Designing a nanobody against elongation factor 1-beta

How can one small binder cover a surface that is greasy in one place and charged right next door? That is the problem posed by this site on elongation factor 1-beta from Halobacterium salinarum, where nonpolar strand residues and a loop phenylalanine lie near a second loop carrying two aspartates.

The target sequence is: MSKVAAVLKVMPDSPDIDLDGLEADLSESLPDGAEINGTDTEEVAFGLTALLTTVIVPDDSGGTEAVEDAFGAVDDVESVSVEEVGRL

The starting nanobody is: EVQLVESGGGLVKPGGSLRLSCAASGFSFIIFAMAWFRQAPGKEREFVSAIYGNGSTRYVDSVKGRFTISRDNAKNSLYLQMNSLRAEDTAVYYCAAPLLILSTGRIGVYWGQGTLVTVSS

Backbone model:
Amino acid sequence: MSKVAAVLKVMPDSPDIDLDGLEADLSESLPDGAEINGTDTEEVAFGLTALLTTVIVPDDSGGTEAVEDAFGAVDDVESVSVEEVGRL
Amino acid sequence: EVQLVESGGGLVKPGGSLRLSCAASGFSFIIFAMAWFRQAPGKEREFVSAIYGNGSTRYVDSVKGRFTISRDNAKNSLYLQMNSLRAEDTAVYYCAAPLLILSTGRIGVYWGQGTLVTVSS
Repeated sequence: MSKVAAVLKVMPDSPDIDLDGLEADLSESLPDGAEINGTDTEEVAFGLTALLTTVIVPDDSGGTEAVEDAFGAVDDVESVSVEEVGRL
Repeated sequence: EVQLVESGGGLVKPGGSLRLSCAASGFSFIIFAMAWFRQAPGKEREFVSAIYGNGSTRYVDSVKGRFTISRDNAKNSLYLQMNSLRAEDTAVYYCAAPLLILSTGRIGVYWGQGTLVTVSS
């Protein structure tokens, strides 16, 4: 019943990344019970574009952290940061 | 506070070489890319070169084949090897980087104070 929504900012490691491909890779990395609810982009600098992902996870002790770790392990990802977190 | 400090500028004859360095220091941060820009007298600051987290590089056409960007991630340091220098390369060279500051979560572009390169007979 309890779920958490989080907005994660995913920074790629180059300006040449296929953002649609990155989004697909992030979706495949999701732990069980987590889902991506939306995406957006934000230009950063020098051609780099961040991918903002809204994820929904079950409210347990490893929910959003597990997604952060999974996203950080995806190829082409330089870093992952949390912008917002909220209970649903 | 984050600091980017350039060094290695100076006076050199046309055809000569210089190596610029830039060191990033301060709070804990993640560096997404590093770049060199330059500003000649009376002109706007222009892009010279960038290096990204995956090691890929970009150069403005006028310096391709003459300038080489590199970085040492362990030292948070950026370099620009400038060969076959020309009078039109005369400028103040600036180090720039987009950073995530871990203590605040802020992302911003940070600039050094610049180092002067003069190419003259």

All structures and outcomes here come from comparing computer predictions, and none is measured. Residues are numbered sequentially along each chain, not by an antibody scheme.

At the start, the binder's A35, F37, Y52, A96 and P98 gather around the target's F46, while its CDR2 loop meets the target's D13 to D16. Each variant is built on the current lead, the best design so far, and compared with it. Substitutions are always in the binder.

What does P98->L do in CDR3, where the proline rests against the target's A45 and F46? Predicted binding is about the same, so the starting design remains the lead. Leucine keeps both contacts and also reaches the target's V44 and L48, which shows that touching more residues need not bring a gain.

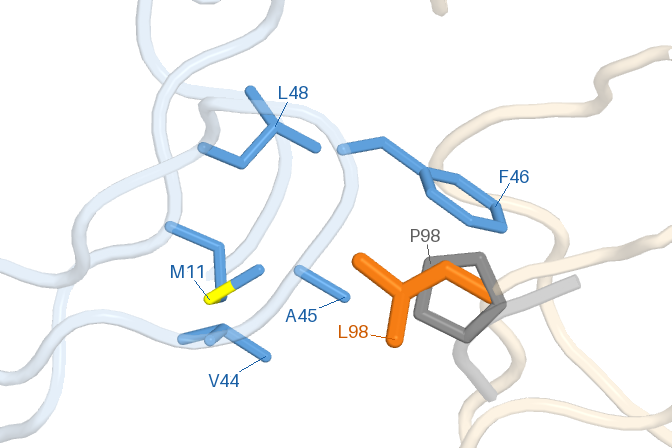
P98->L is shown with the old side chain in gray, the new one in orange, and the target's M11, V44, A45, F46 and L48 in blue. In every panel, a dashed line is a polar contact in that particular model; some don't hold up in repeat predictions, and the text doesn't count them.

How does A33->W + I107->Y fare, given that A33 in CDR1 only grazes the target's F46 and L48, and I107 in CDR3 leans on its K9? This variant is expected to be a far weaker binder. It cannot be placed on the target with confidence, so there are no new contacts to interpret. Crowding is plausible, but either ring could be responsible.

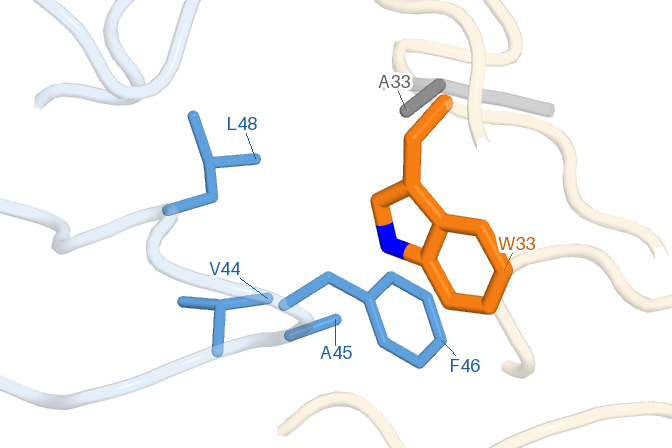
A33->W is shown beside the target's V44, A45, F46 and L48.

F32 in CDR1 lies against the target's M11, so what follows from F32->V? The substitution is predicted to impair binding. Valine only brushes the target's M11 and L48, and is probably too short to cover the methionine. A new salt bridge from the binder's R106 to the target's E83 does not make up the loss.

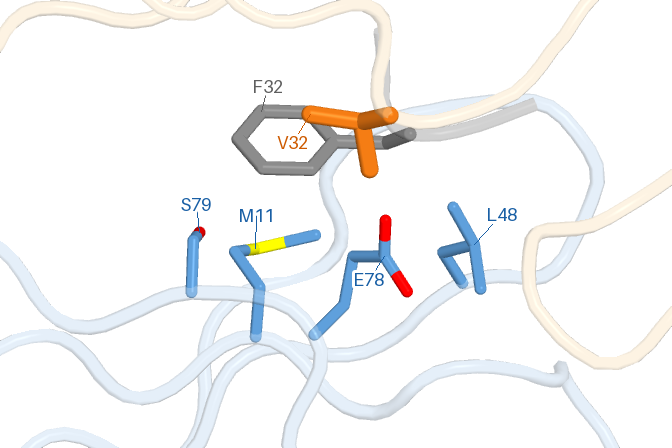
F32->V appears with the target's M11, L48, E78 and S79.

What about F32->L + R58->K, which changes the same neighbor of M11 along with a CDR2 arginine that touches the target's P15 and forms a salt bridge with its D16? The pair is predicted to improve binding and becomes the current lead. Both new residues keep the old contacts, while the binder's I107 moves from the target's K9 to M11 and its Y52 eases away from F46. Leucine may fit the flexible methionine more comfortably than a ring does, but the credit cannot be divided between the substitutions.

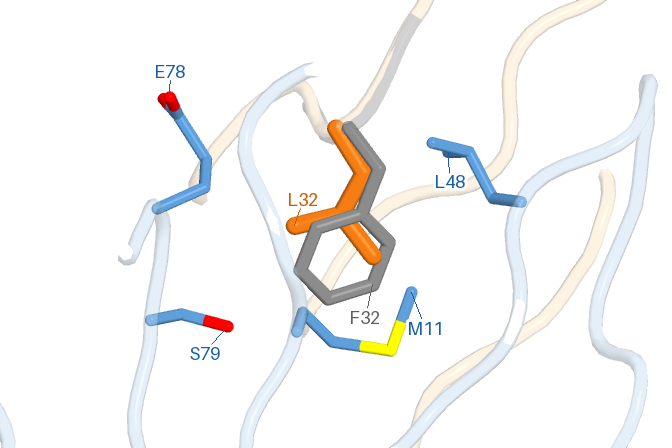
F32->L is drawn near the target's M11, L48, E78 and S79.

With I107 now resting on the target's M11, what is the effect of I107->W? A much weaker binder is expected. Tryptophan spans the target's K9, M11 and V44, and the backbone of the binder's G105 gains a hydrogen bond to K9, but P98 loses contact with the target's A45. The large ring may shift CDR3 out of a better arrangement.

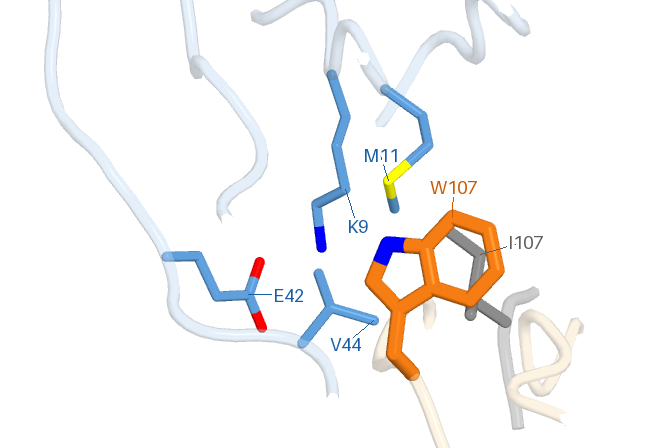
I107->W is shown among the target's K9, M11, E42 and V44.

V109 in CDR3 makes only glancing contact with the target's A45 and F46, so what comes of V109->W? It is predicted to impair binding severely. Tryptophan presses on both residues and hydrogen-bonds to the backbone of the target's V44. Meanwhile F46 gains the binder's A33, A50 and Y52 as neighbors and loses A96, suggesting that the added bulk pushes it into a poorer seat.

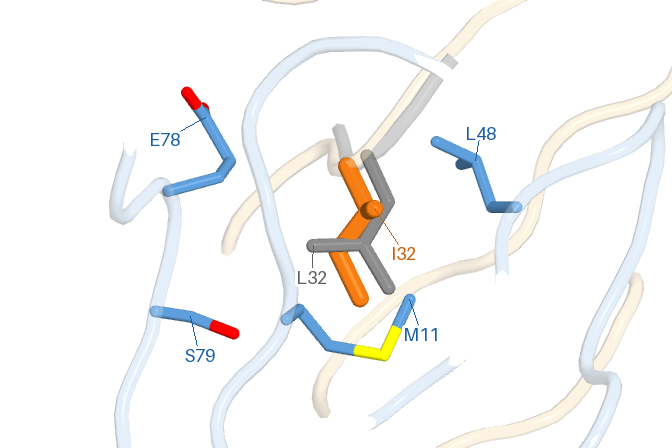
V109->W appears alongside the target's V44, A45 and F46.

Does L32->I, which moves the branch point of the side chain lying on the target's M11, make a difference? Binding is predicted to be essentially unchanged, and leucine stays. Isoleucine also covers M11, so the exact branching seems to matter little at this size.

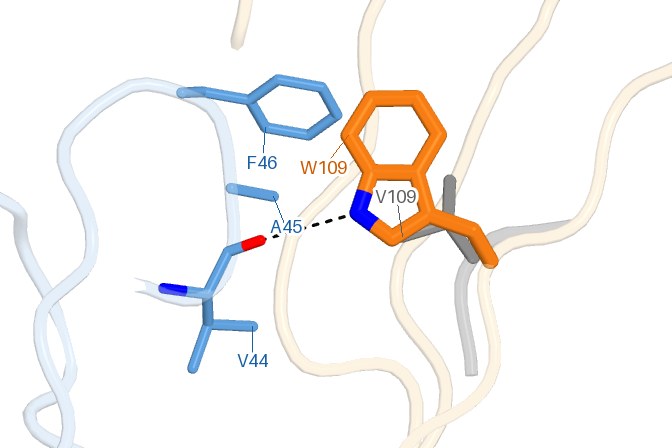
L32->I is shown with the target's M11, L48, E78 and S79.

What happens when P98->A removes the proline ring that meets the target's A45 and F46? The variant is expected to bind about as well as the current lead, which is retained. Alanine keeps only the F46 contact, but the binder's A33 and Y52 also close in on that ring, perhaps compensating.

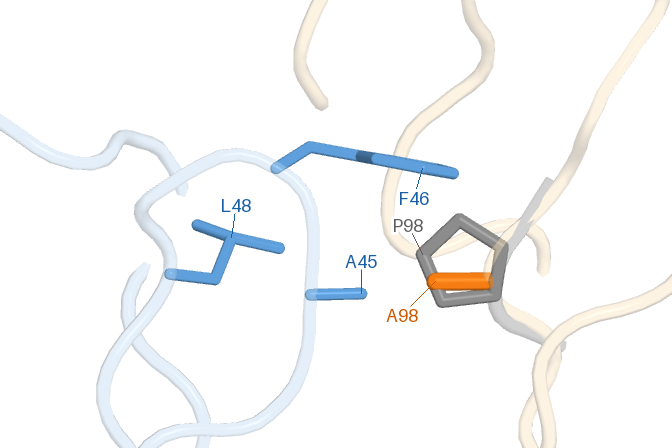
P98->A is drawn beside the target's A45, F46 and L48.

And if P98->N puts an amide where that proline meets A45 and F46? A weaker binder is expected. Asparagine touches the same two target residues, so the likely cause is chemical: a polar group gives up contact with water and gets little back from nonpolar neighbors.

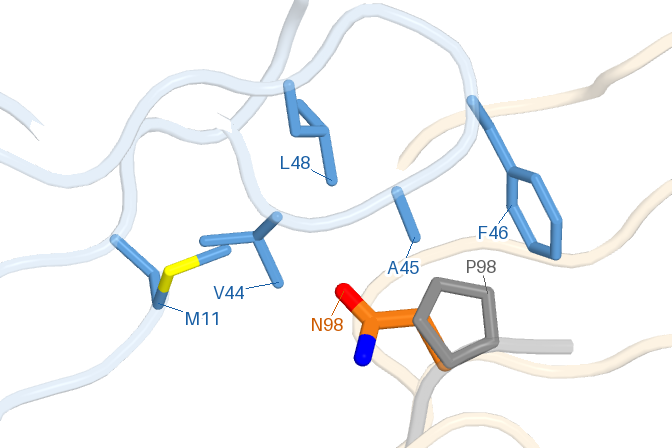
P98->N appears with the target's M11, V44, A45, F46 and L48.

How does P98->L behave at this same contact with A45 and F46, now that the binder carries L32 and K58? This time it is predicted to improve binding slightly, and it joins the current lead. Leucine adds the target's V44 to those contacts, plausibly extending the nonpolar fit. Since the same substitution is neutral in the starting design, its small benefit seems to depend on the surroundings.

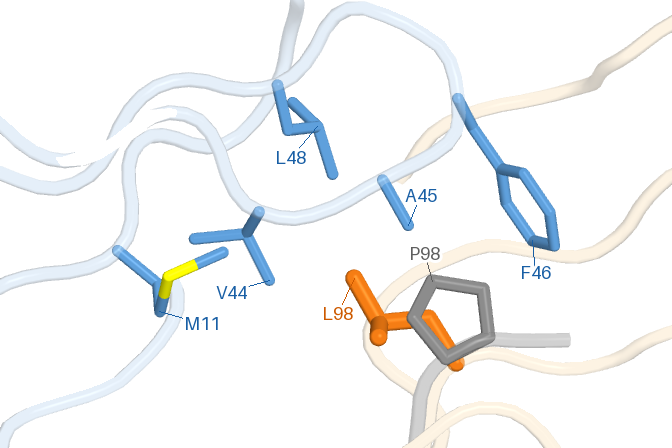
P98->L is shown among the target's M11, V44, A45, F46 and L48.

A97 in CDR3 hardly reaches the target's F46, so what does A97->W change? Predicted binding stays level, and the substitution is set aside. Tryptophan also makes little contact with F46, although the binder's A33 now settles against it. The side chain at 97 may point away from the interface, which would explain why its bulk is tolerated.

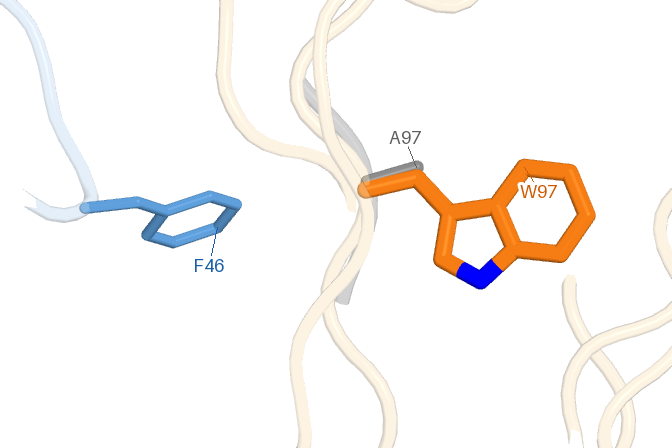
A97->W is drawn with the target's F46.

Y52 in CDR2 touches the target's S14, P15, F46 and L48 and hydrogen-bonds to the F46 backbone. What results when Y52->F removes its hydroxyl? No appreciable change in binding is predicted, and tyrosine stays. Phenylalanine loses the hydrogen bond but keeps the other contacts, implying that the ring does most of the work.

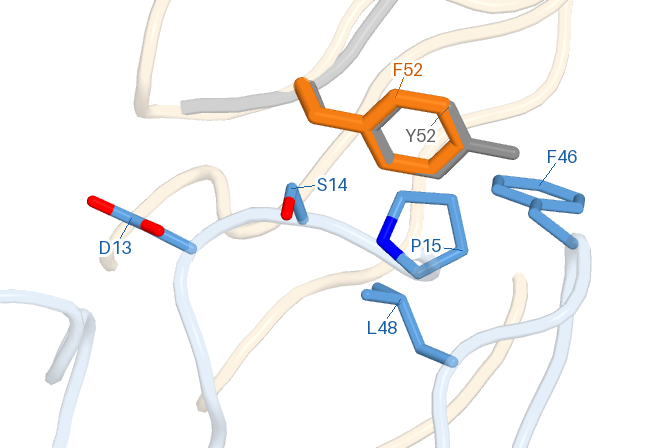
Y52->F appears beside the target's D13, S14, P15, F46 and L48.

What does a charge reversal, R106->E, do at a CDR3 position with no lasting contact with the target? The variant is expected to be neither a stronger nor a weaker binder, and it is not kept. Glutamate finds no steady partner either, probably because this position faces mostly water.

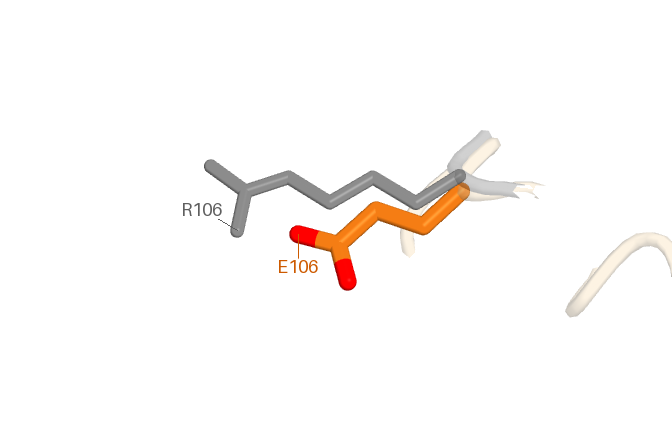
R106->E is shown with no target residue near enough to draw.

K58 sits against the target's P15 and pairs with its D16, while A97 just skims its F46. How does K58->F + A97->Y turn out? It is predicted to impair binding, though with some doubt, and is left behind. F58 keeps the P15 contact without the salt bridge, and Y97 remains at the fringe of F46. The lost charge pair is a reasonable suspect, but this variant does not isolate it.

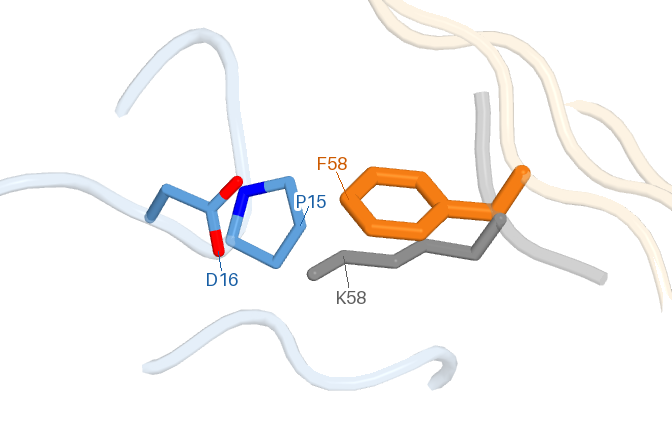
K58->F is drawn next to the target's P15 and D16.

L98 lies across the target's V44, A45 and F46, so where does L98->W lead? The result is expected to be a far weaker binder. Tryptophan loses V44, and the target's F46 trades the binder's A35 and F37 for its F47 and A50. The large ring appears to displace F46 from its pocket.

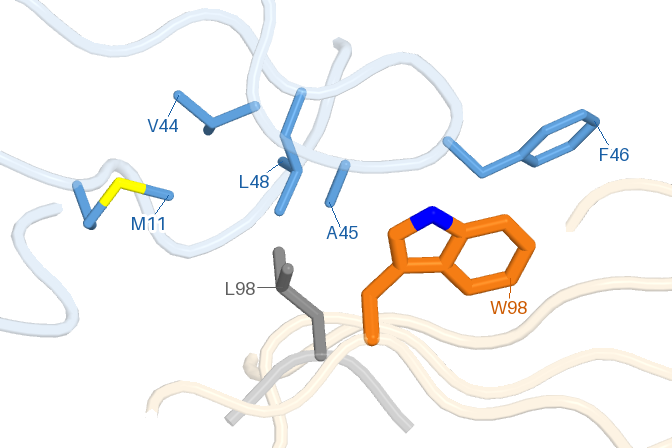
L98->W is shown with the target's M11, V44, A45, F46 and L48.

What of A97->F, at the alanine that scarcely meets the target's F46? A slightly stronger binder is expected, and F97 is carried into the current lead. Phenylalanine itself still only grazes F46, while the binder's A33 gains contact with it. That also happens with the neutral tryptophan, so the contacts do not explain the improvement.

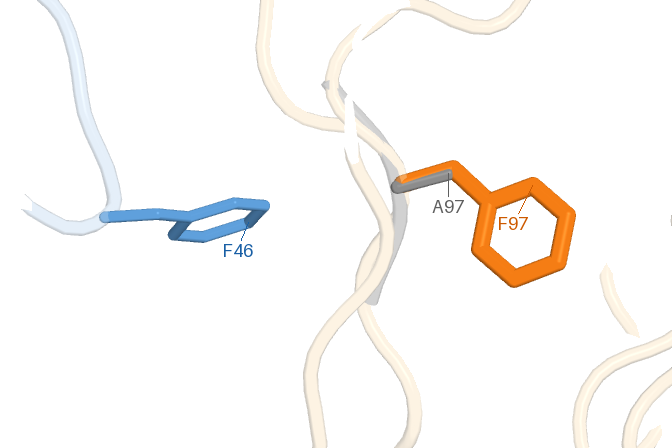
A97->F appears with the target's F46.

A35 in CDR1 lines the pocket for the target's F46, so how does the interface respond to A35->I? Predicted binding is much the same, and alanine is retained. Isoleucine touches F46, but the binder's A33 and A96 no longer do, so the larger side chain may simply exchange one fit for another.

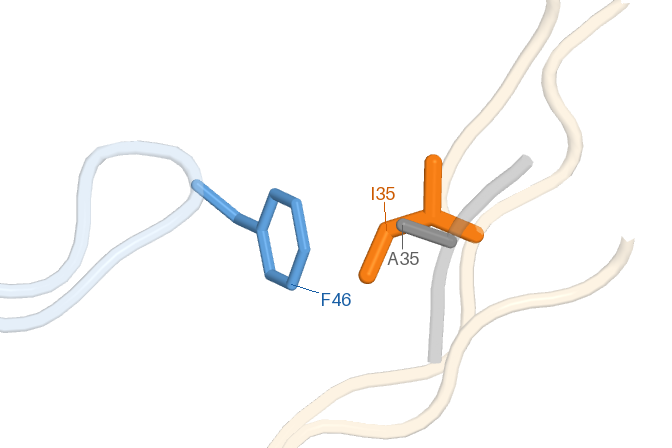
A35->I is drawn beside the target's F46.

What is the effect of M34->V + K58->Y, which replaces a CDR1 methionine at the edge of the target's F46 and the lysine that meets its P15 and D16? Together they are predicted to impair binding. V34 remains marginal to F46, while Y58 touches P15 and D16 and hydrogen-bonds to the aspartate. A neutral hydrogen bond may be a poor replacement for the salt bridge, although valine could also disturb the nanobody's own core.

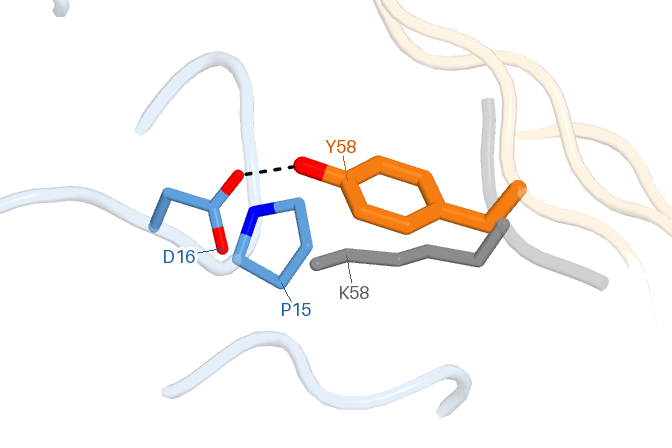
K58->Y is shown near the target's P15 and D16.

N54 in CDR2 rests on the target's D13, with a hydrogen bond between their backbones, and V109 by now lies against the target's F46. What does N54->Y + V109->I do? It is predicted to impair binding greatly. Y54 still touches D13 but loses the hydrogen bond, K58 parts from the target's P15, and I109 contacts its A45 as well as F46. A displaced CDR2, crowding at 109, or both could account for the loss.

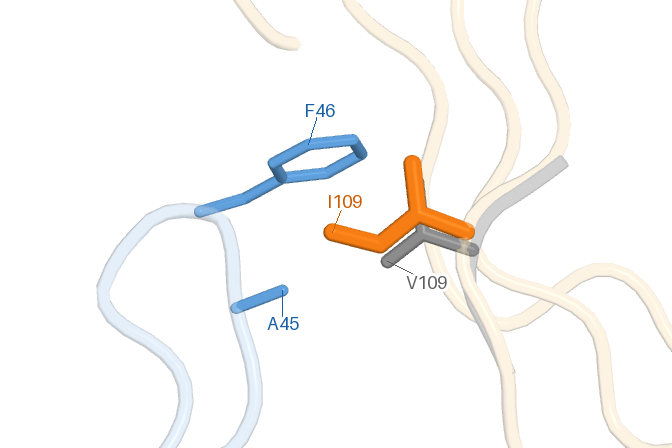
V109->I appears beside the target's A45 and F46.

The best design overall carries F32->L + R58->K + A97->F + P98->L. It is expected to be a far stronger binder than the starting nanobody, and its interface is predicted with confidence.

Its sequence is: EVQLVESGGGLVKPGGSLRLSCAASGFSFIILAMAWFRQAPGKEREFVSAIYGNGSTKYVDSVKGRFTISRDNAKNSLYLQMNSLRAEDTAVYYCAFLLLILSTGRIGVYWGQGTLVTVSS

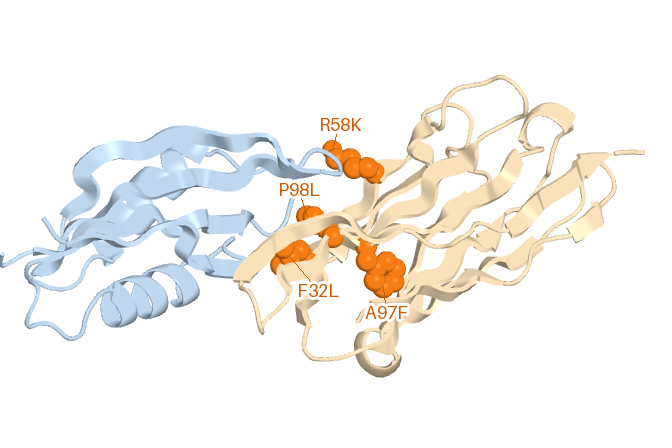
The whole final complex is shown with the target in pale blue, the binder in pale orange, and the side chains that differ from the start as orange spheres.

So what does this target want from a binder? The predictions favor a nonpolar pocket for the target's F46, formed by the binder's A33, A35, F37, Y52, A96, L98 and V109. At binder position 98, leucine has a slight, context-dependent edge over proline, and alanine is tolerated. At 52, an aromatic ring serves with or without its hydroxyl. The target's M11 is well covered by medium-sized aliphatic side chains, with leucine or isoleucine at binder position 32 and isoleucine at 107.

Along the acidic loop, the favored designs keep backbone hydrogen bonds from the binder's G53 and N54 to the target's D13, and a positive charge at 58 facing its D16, although the evidence here comes only from paired substitutions. Phenylalanine at binder position 97 adds a small, unexplained benefit.

The predictions argue against valine at binder position 32, polar asparagine at 98, and above all tryptophan at 98, 107 or 109, and possibly at 33. They favor side chains that fit the available space, even over larger ones that touch more of the target.